Substitutions in a nanobody against a bacterial SnoaL-like protein

The target is a bacterial SnoaL-like domain-containing protein, with this sequence: MKNNLLFMTFLLTSILSSCKQEPKPDPAIELGRTNAEMTSKVHDLFSKNQFDECTKYATPNVQIVAHSMGASFNGQEEFLNFMAGFKQAFPDMVITHNNILGIGEKVAVEFTAIGTHTGPLQTPNGAIPASGKKVELKVSEFWEWKDGKISKITNYQDAVSLLRQIGAM

The binder is a 119-residue nanobody, which starts as: QVQLVESGGGLVQAGGSLRLSCAASGSTVSDYSTGWYRQAPGKQRELVAAIAPIGIILYADSVKGRFTISRDNAKNTVYLQMNSLKPGDTAVYYCNLKKIMLFGKEDYWGQGTQVTVSS

The site centres on a target helix bearing the acidic Glu77 and Glu78, followed by Leu80, Asn81, Ala84 and Gln88. It also takes in the target's Phe51, Met69, Phe73 and Leu163 and a loop from Gln122 to Pro124. Numbering runs sequentially along each chain, not by an antibody scheme.

All structures and binding outcomes here are computed, not measured. Each candidate is made from, and compared with, the best design so far, called the reference.

I only have budget for candidates predicted to improve binding. Does Ile56Arg qualify?

Prediction: It doesn't; binding goes down. Ile56 in CDR2 rests against target Phe51, and with arginine the complex cannot be modelled reliably. A charged group is probably a poor partner for this nonpolar spot.

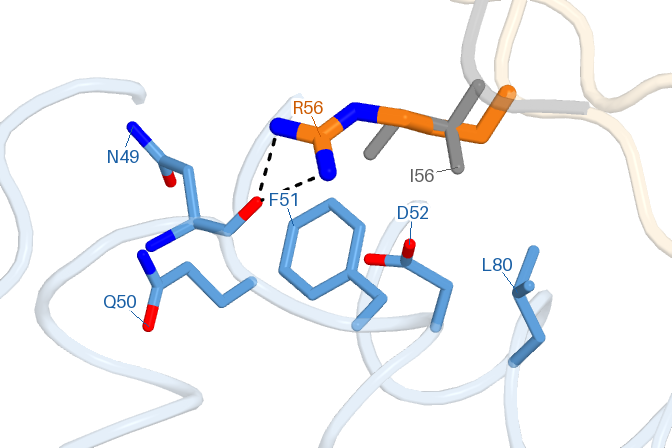
Ile56Arg near target Phe51, Asp52 and Leu80, with the old side chain gray, the new one orange and target residues blue. The close-ups each come from a single predicted structure, whose polar contacts are dashed; the discussion ignores those that don't recur across predictions.

Does Lys99Tyr leave predicted binding unchanged?

Prediction: Yes, essentially unchanged. Lys99 in CDR3 lies against target Gln122, and tyrosine keeps that contact while adding a hydrogen bond. Binder Ile54 loses touch with target Gln88, however, and there is no net gain.

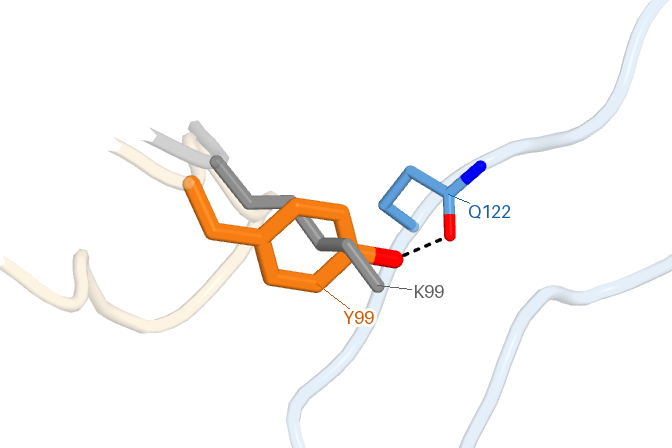
Lys99Tyr beside target Gln122.

Could you tell me whether Gly104Tyr improves the expected affinity?

Prediction: No, affinity is steady. Gly104 in CDR3 makes a backbone hydrogen bond with target Met69, which tyrosine trades for packing against target Pro124. Binder Ile56 gains a contact, while Ile54, Lys99 and Met101 each give up some packing, so the changes may cancel.

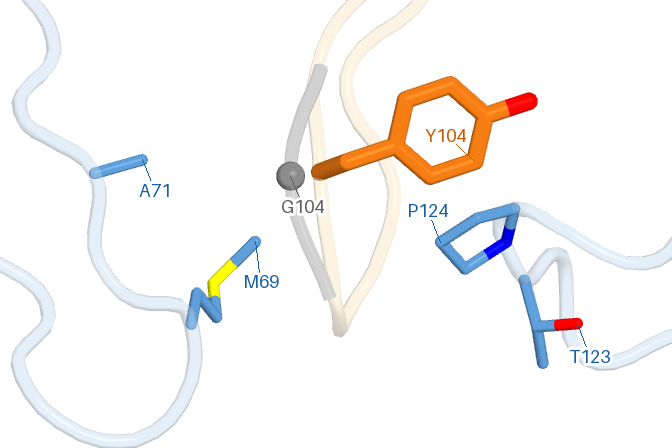
Gly104Tyr with target Met69, Ala71, Thr123 and Pro124.

Is the nanobody predicted to bind better with Leu58Gly?

Prediction: No, far worse. Leu58 in CDR2 covers target Glu77 and Leu80, and the glycine version has no dependable modelled position on the target. Removing the side chain probably leaves a gap and may also loosen the backbone.

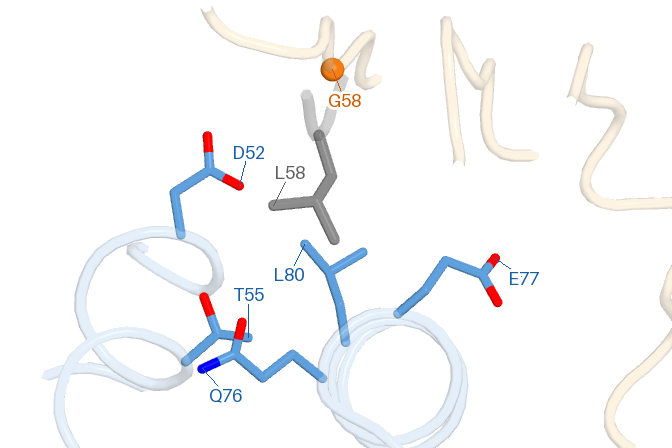
Leu58Gly with target Gln76, Glu77 and Leu80.

My budget covers only predicted gains in binding. Does Pro53Ser qualify?

Prediction: It doesn't; binding is flat. Pro53 in CDR2 only grazes target Gln88, and serine does the same. Neither the rigid ring nor a hydroxyl seems to matter much with so little contact.

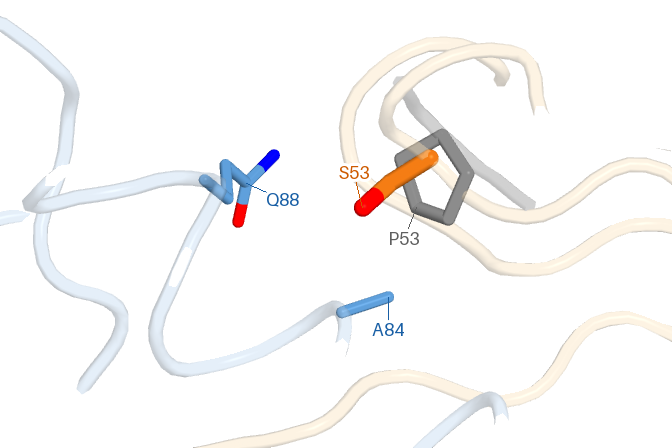
Pro53Ser near target Ala84 and Gln88.

Does Phe103Tyr leave modelled binding unchanged?

Prediction: Yes, about the same. Phe103 in CDR3 nestles against target Pro124, Ala159 and Leu163. The more polar tyrosine keeps Pro124 but exchanges the others for target Met69 and Thr123. Binder Leu102 also picks up Thr123, while binder Lys99 leaves target Gln122. The ring apparently has comparable alternative resting places.

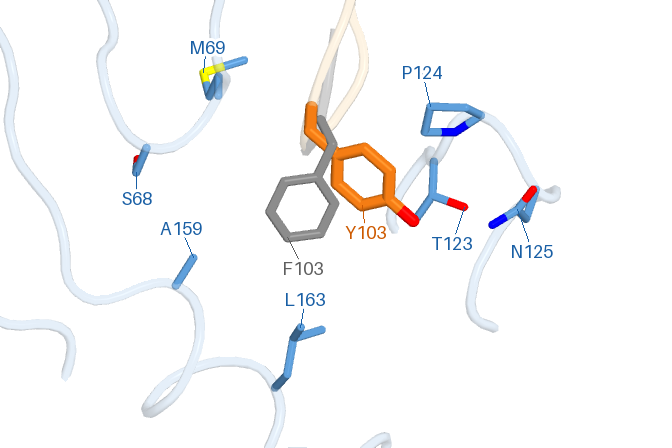
Phe103Tyr among target Met69, Thr123, Pro124, Ala159 and Leu163.

I'd be obliged to know whether Pro53Gly improves the predicted affinity. Does it?

Prediction: No, affinity is steady. Proline's faint contact with target Gln88 gives way to a faint one with target Asn81, and binder Lys99 slips off target Gln122. CDR2 appears to tolerate extra flexibility here.

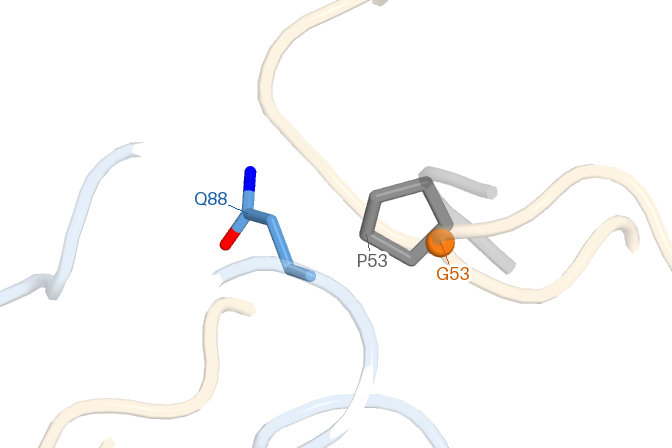
Pro53Gly near target Gln88.

Is binding expected to be better with Lys99Ile?

Prediction: No, about the same. Isoleucine gives up lysine's contact with target Gln122 and finds no lasting partner. In the binder's CDR1, Tyr32 now hydrogen-bonds to Gln122 and Asp31 forms a backbone hydrogen bond with target Gln88, which binder Ile54 no longer touches. These new bonds may compensate.

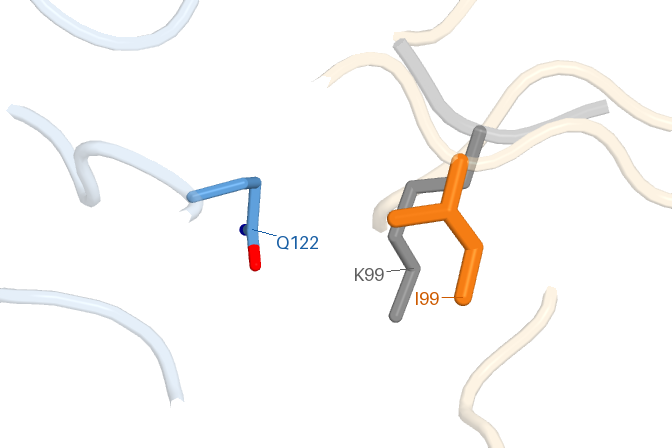
Lys99Ile beside target Gln122.

I can only fund candidates expected to bind better. Does Met101Gln qualify?

Prediction: It doesn't; binding is flat. Met101 in CDR3 lies along target Gln122, Thr123 and Pro124, as does the similarly sized glutamine, although binder Ile54 parts from target Gln88. Shape may matter more than polarity along this loop.

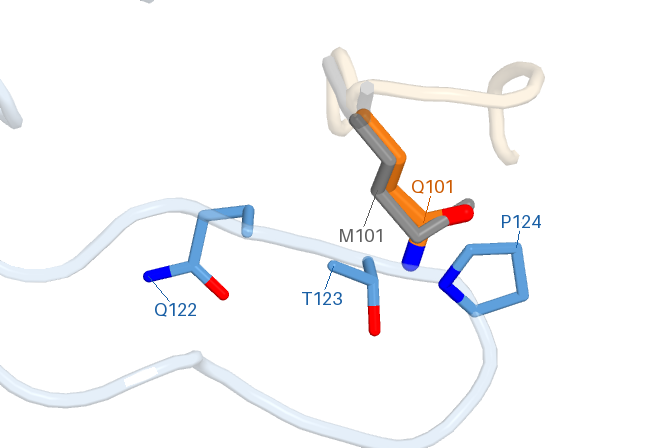
Met101Gln with target Gln122, Thr123 and Pro124.

Does Ile56Trp leave computed binding unchanged?

Prediction: Yes, essentially unchanged. Tryptophan keeps isoleucine's contact with target Phe51 and extends to target Asp52 and Leu80, without evident benefit. Since a bulky ring fits, arginine's trouble here is more likely its charge than its size.

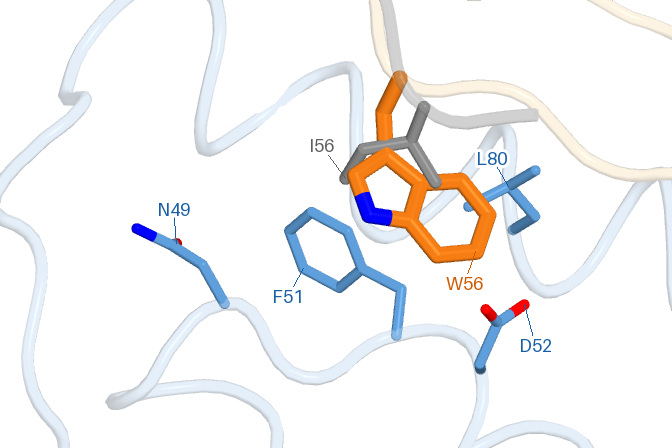
Ile56Trp with target Asn49, Phe51, Asp52 and Leu80.

Would you kindly tell me whether Lys98Tyr improves the modelled affinity?

Prediction: No, affinity drops sharply. Lys98 in CDR3 lies against target Glu77 and Glu78 and forms a salt bridge with the latter. With tyrosine, no trustworthy arrangement of the complex emerges. A neutral ring cannot replace the salt bridge, and this acidic patch probably needs the positive charge, though the ring's bulk may also be a problem.

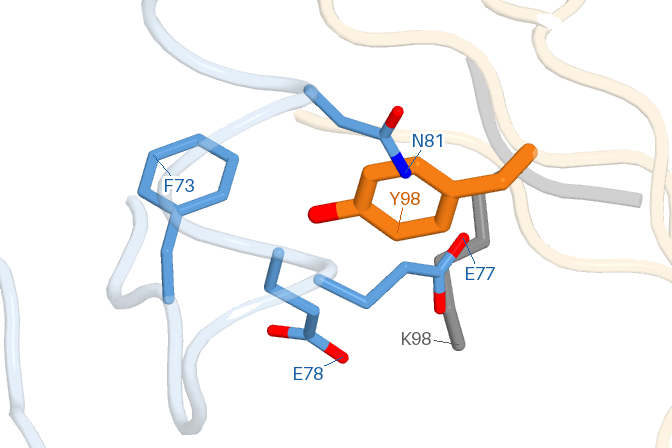
Lys98Tyr with target Phe73, Glu77, Glu78 and Asn81.

Is the nanobody predicted to bind better with Ile57Thr?

Prediction: No, about the same. Ile57 in CDR2 has no consistent partner, and threonine merely brushes target Asp52, suggesting a peripheral position. Binder Ile54 and Lys99 lose contact with target Ala84 and Gln122 respectively, at no apparent cost.

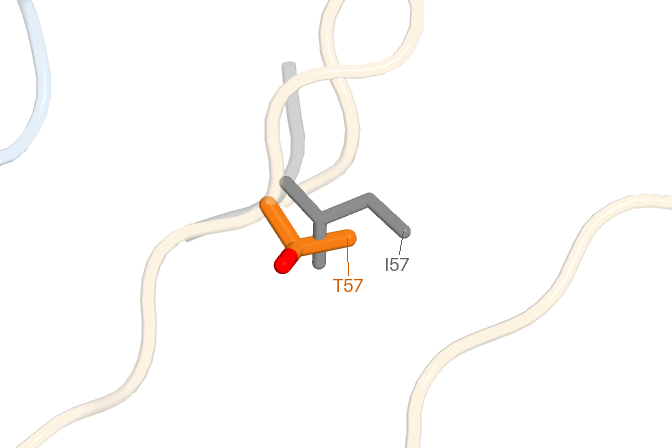
Ile57Thr, with no target residue close enough to be drawn.

I have budget only for predicted improvements. Does Ala52Val qualify?

Prediction: It qualifies; binding goes up. Ala52 in CDR2 hardly reaches target Leu80, Asn81 and Ala84. Valine presses against Leu80 and Asn81, and binder Ile56 now meets Leu80 too, although binder Lys98 stops packing against target Glu77. The added methyl groups probably fill spare room beside the helix. This candidate replaces the starting design as the reference.

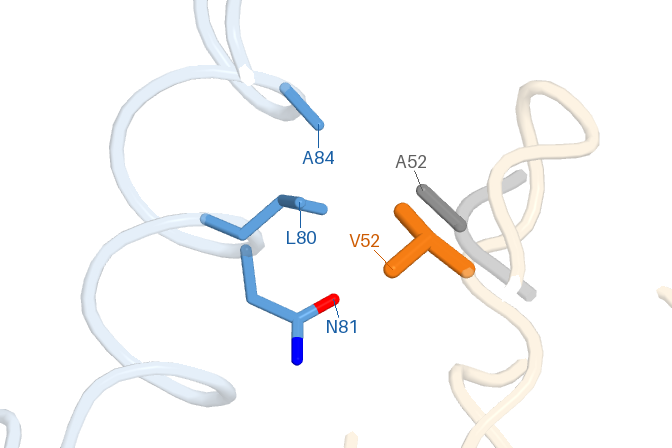
Ala52Val with target Leu80, Asn81 and Ala84.

Does Ser33Asp leave expected binding unchanged?

Prediction: No, binding goes down. Ser33 in CDR1 hydrogen-bonds to target Glu77 and Asn81, whereas aspartate keeps only the bond to Asn81. Binder Lys98 also loses its salt bridge with target Glu78, and binder Ile56 withdraws from target Leu80. The acidic patch likely repels the new negative charge, unsettling the contacts around it.

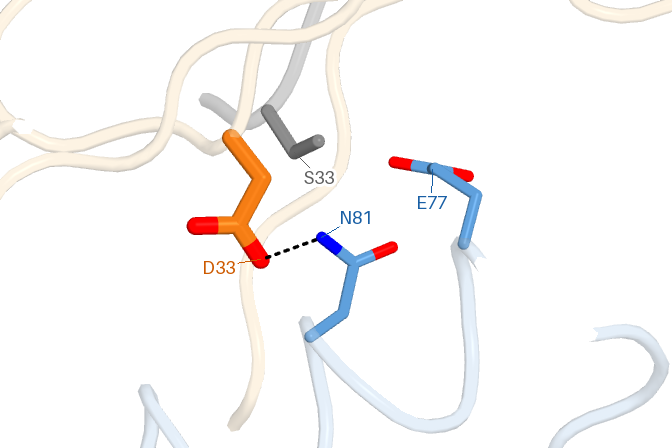
Ser33Asp with target Glu77 and Asn81.

Could you tell me whether Ile54Met improves the predicted affinity?

Prediction: Yes, affinity improves. Ile54 in CDR2 touches target Phe51, Ala84 and Gln88. Methionine keeps them all and reaches target Lys87, while binder Pro53 settles against target Ala84, Gly85 and Gln88. The longer, unbranched chain may let the loop sit closer to the helix. That seems to outweigh losses at target Glu77, namely its hydrogen bond with binder Ser33 and its packing with binder Ala50. The reference now carries Ala52Val + Ile54Met.

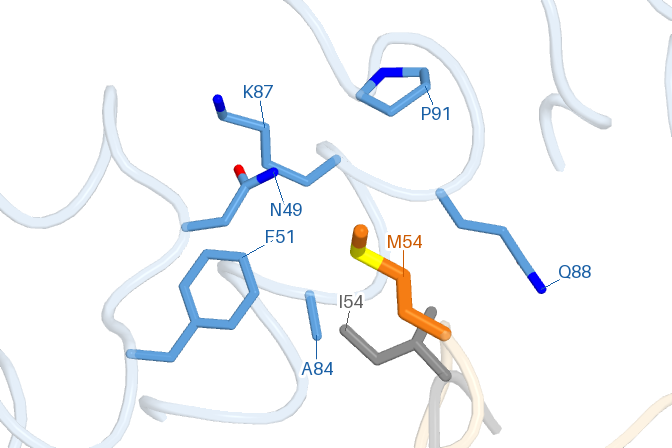
Ile54Met with target Phe51, Ala84, Lys87 and Gln88.

Is modelled binding better with Leu58Met?

Prediction: Yes, better. Methionine covers target Glu77 and Leu80 just as leucine does, and binder Lys105 loses its hydrogen bond to the backbone of target Ser72. These contacts do not explain the gain, though the more flexible chain may fit the same surface more snugly. The substitution joins the reference.

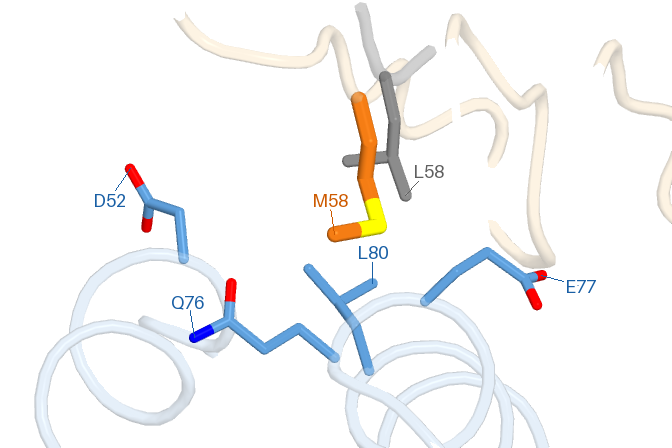
Leu58Met with target Asp52, Gln76, Glu77 and Leu80.

My funds go only to candidates predicted to bind better. Does Asp31Asn qualify?

Prediction: It doesn't; binding is flat. Neither aspartate nor asparagine at this CDR1 position keeps any lasting contact with the target, so removing the charge probably has little bearing on the interface. The reference stays as it is.

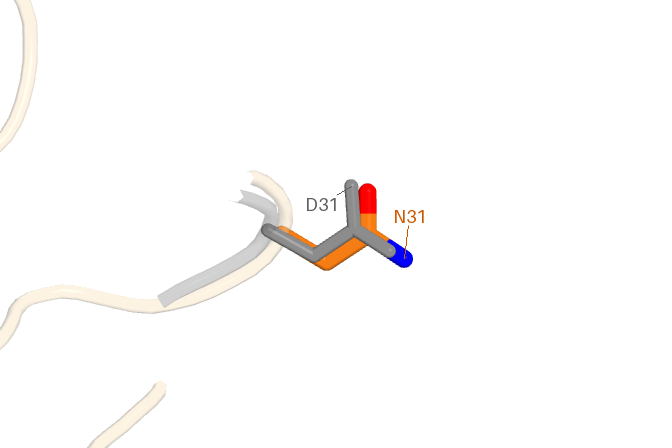
Asp31Asn, with no target residue near enough to be shown.

The best design overall carries Ala52Val + Ile54Met + Leu58Met. It is predicted to bind far better than the start, with a confidently modelled interface. Its sequence is: QVQLVESGGGLVQAGGSLRLSCAASGSTVSDYSTGWYRQAPGKQRELVAAIVPMGIIMYADSVKGRFTISRDNAKNTVYLQMNSLKPGDTAVYYCNLKKIMLFGKEDYWGQGTQVTVSS

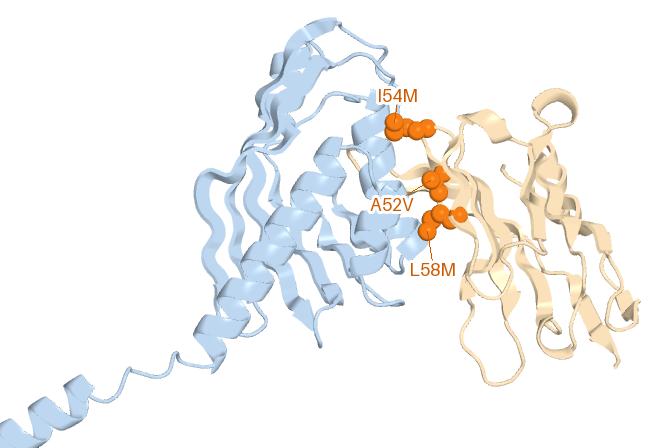
The whole final complex, with the target pale blue, the binder pale orange and the side chains from Ala52Val + Ile54Met + Leu58Met as orange spheres.

For this target, the predictions favor close nonpolar packing from CDR2 along the helix and against target Phe51. That means valine at binder position 52, methionine at 54 and 58, and a hydrophobic residue at 56, where isoleucine and tryptophan fare alike. Facing target Glu77 and Glu78, they favor lysine at binder position 98 and a small, neutral hydrogen-bonding residue such as serine at 33. In the final model, binder Lys98 forms salt bridges with both glutamates, while binder Lys105 pairs with Glu78 and binder Tyr37 hydrogen-bonds to Glu77.

Binder residues 100 to 104 supply further packing and backbone hydrogen bonds around target Met69, Phe73, the Gln122 loop and Leu163. The substitutions tried there are tolerated without predicted gain, as are those at binder positions 31, 53, 57 and 99, although Pro53 is varied only before it settles onto the helix. The predictions argue against a negative charge at binder position 33, arginine at 56, removing the side chain at 58, and trading the lysine at 98 for a neutral ring.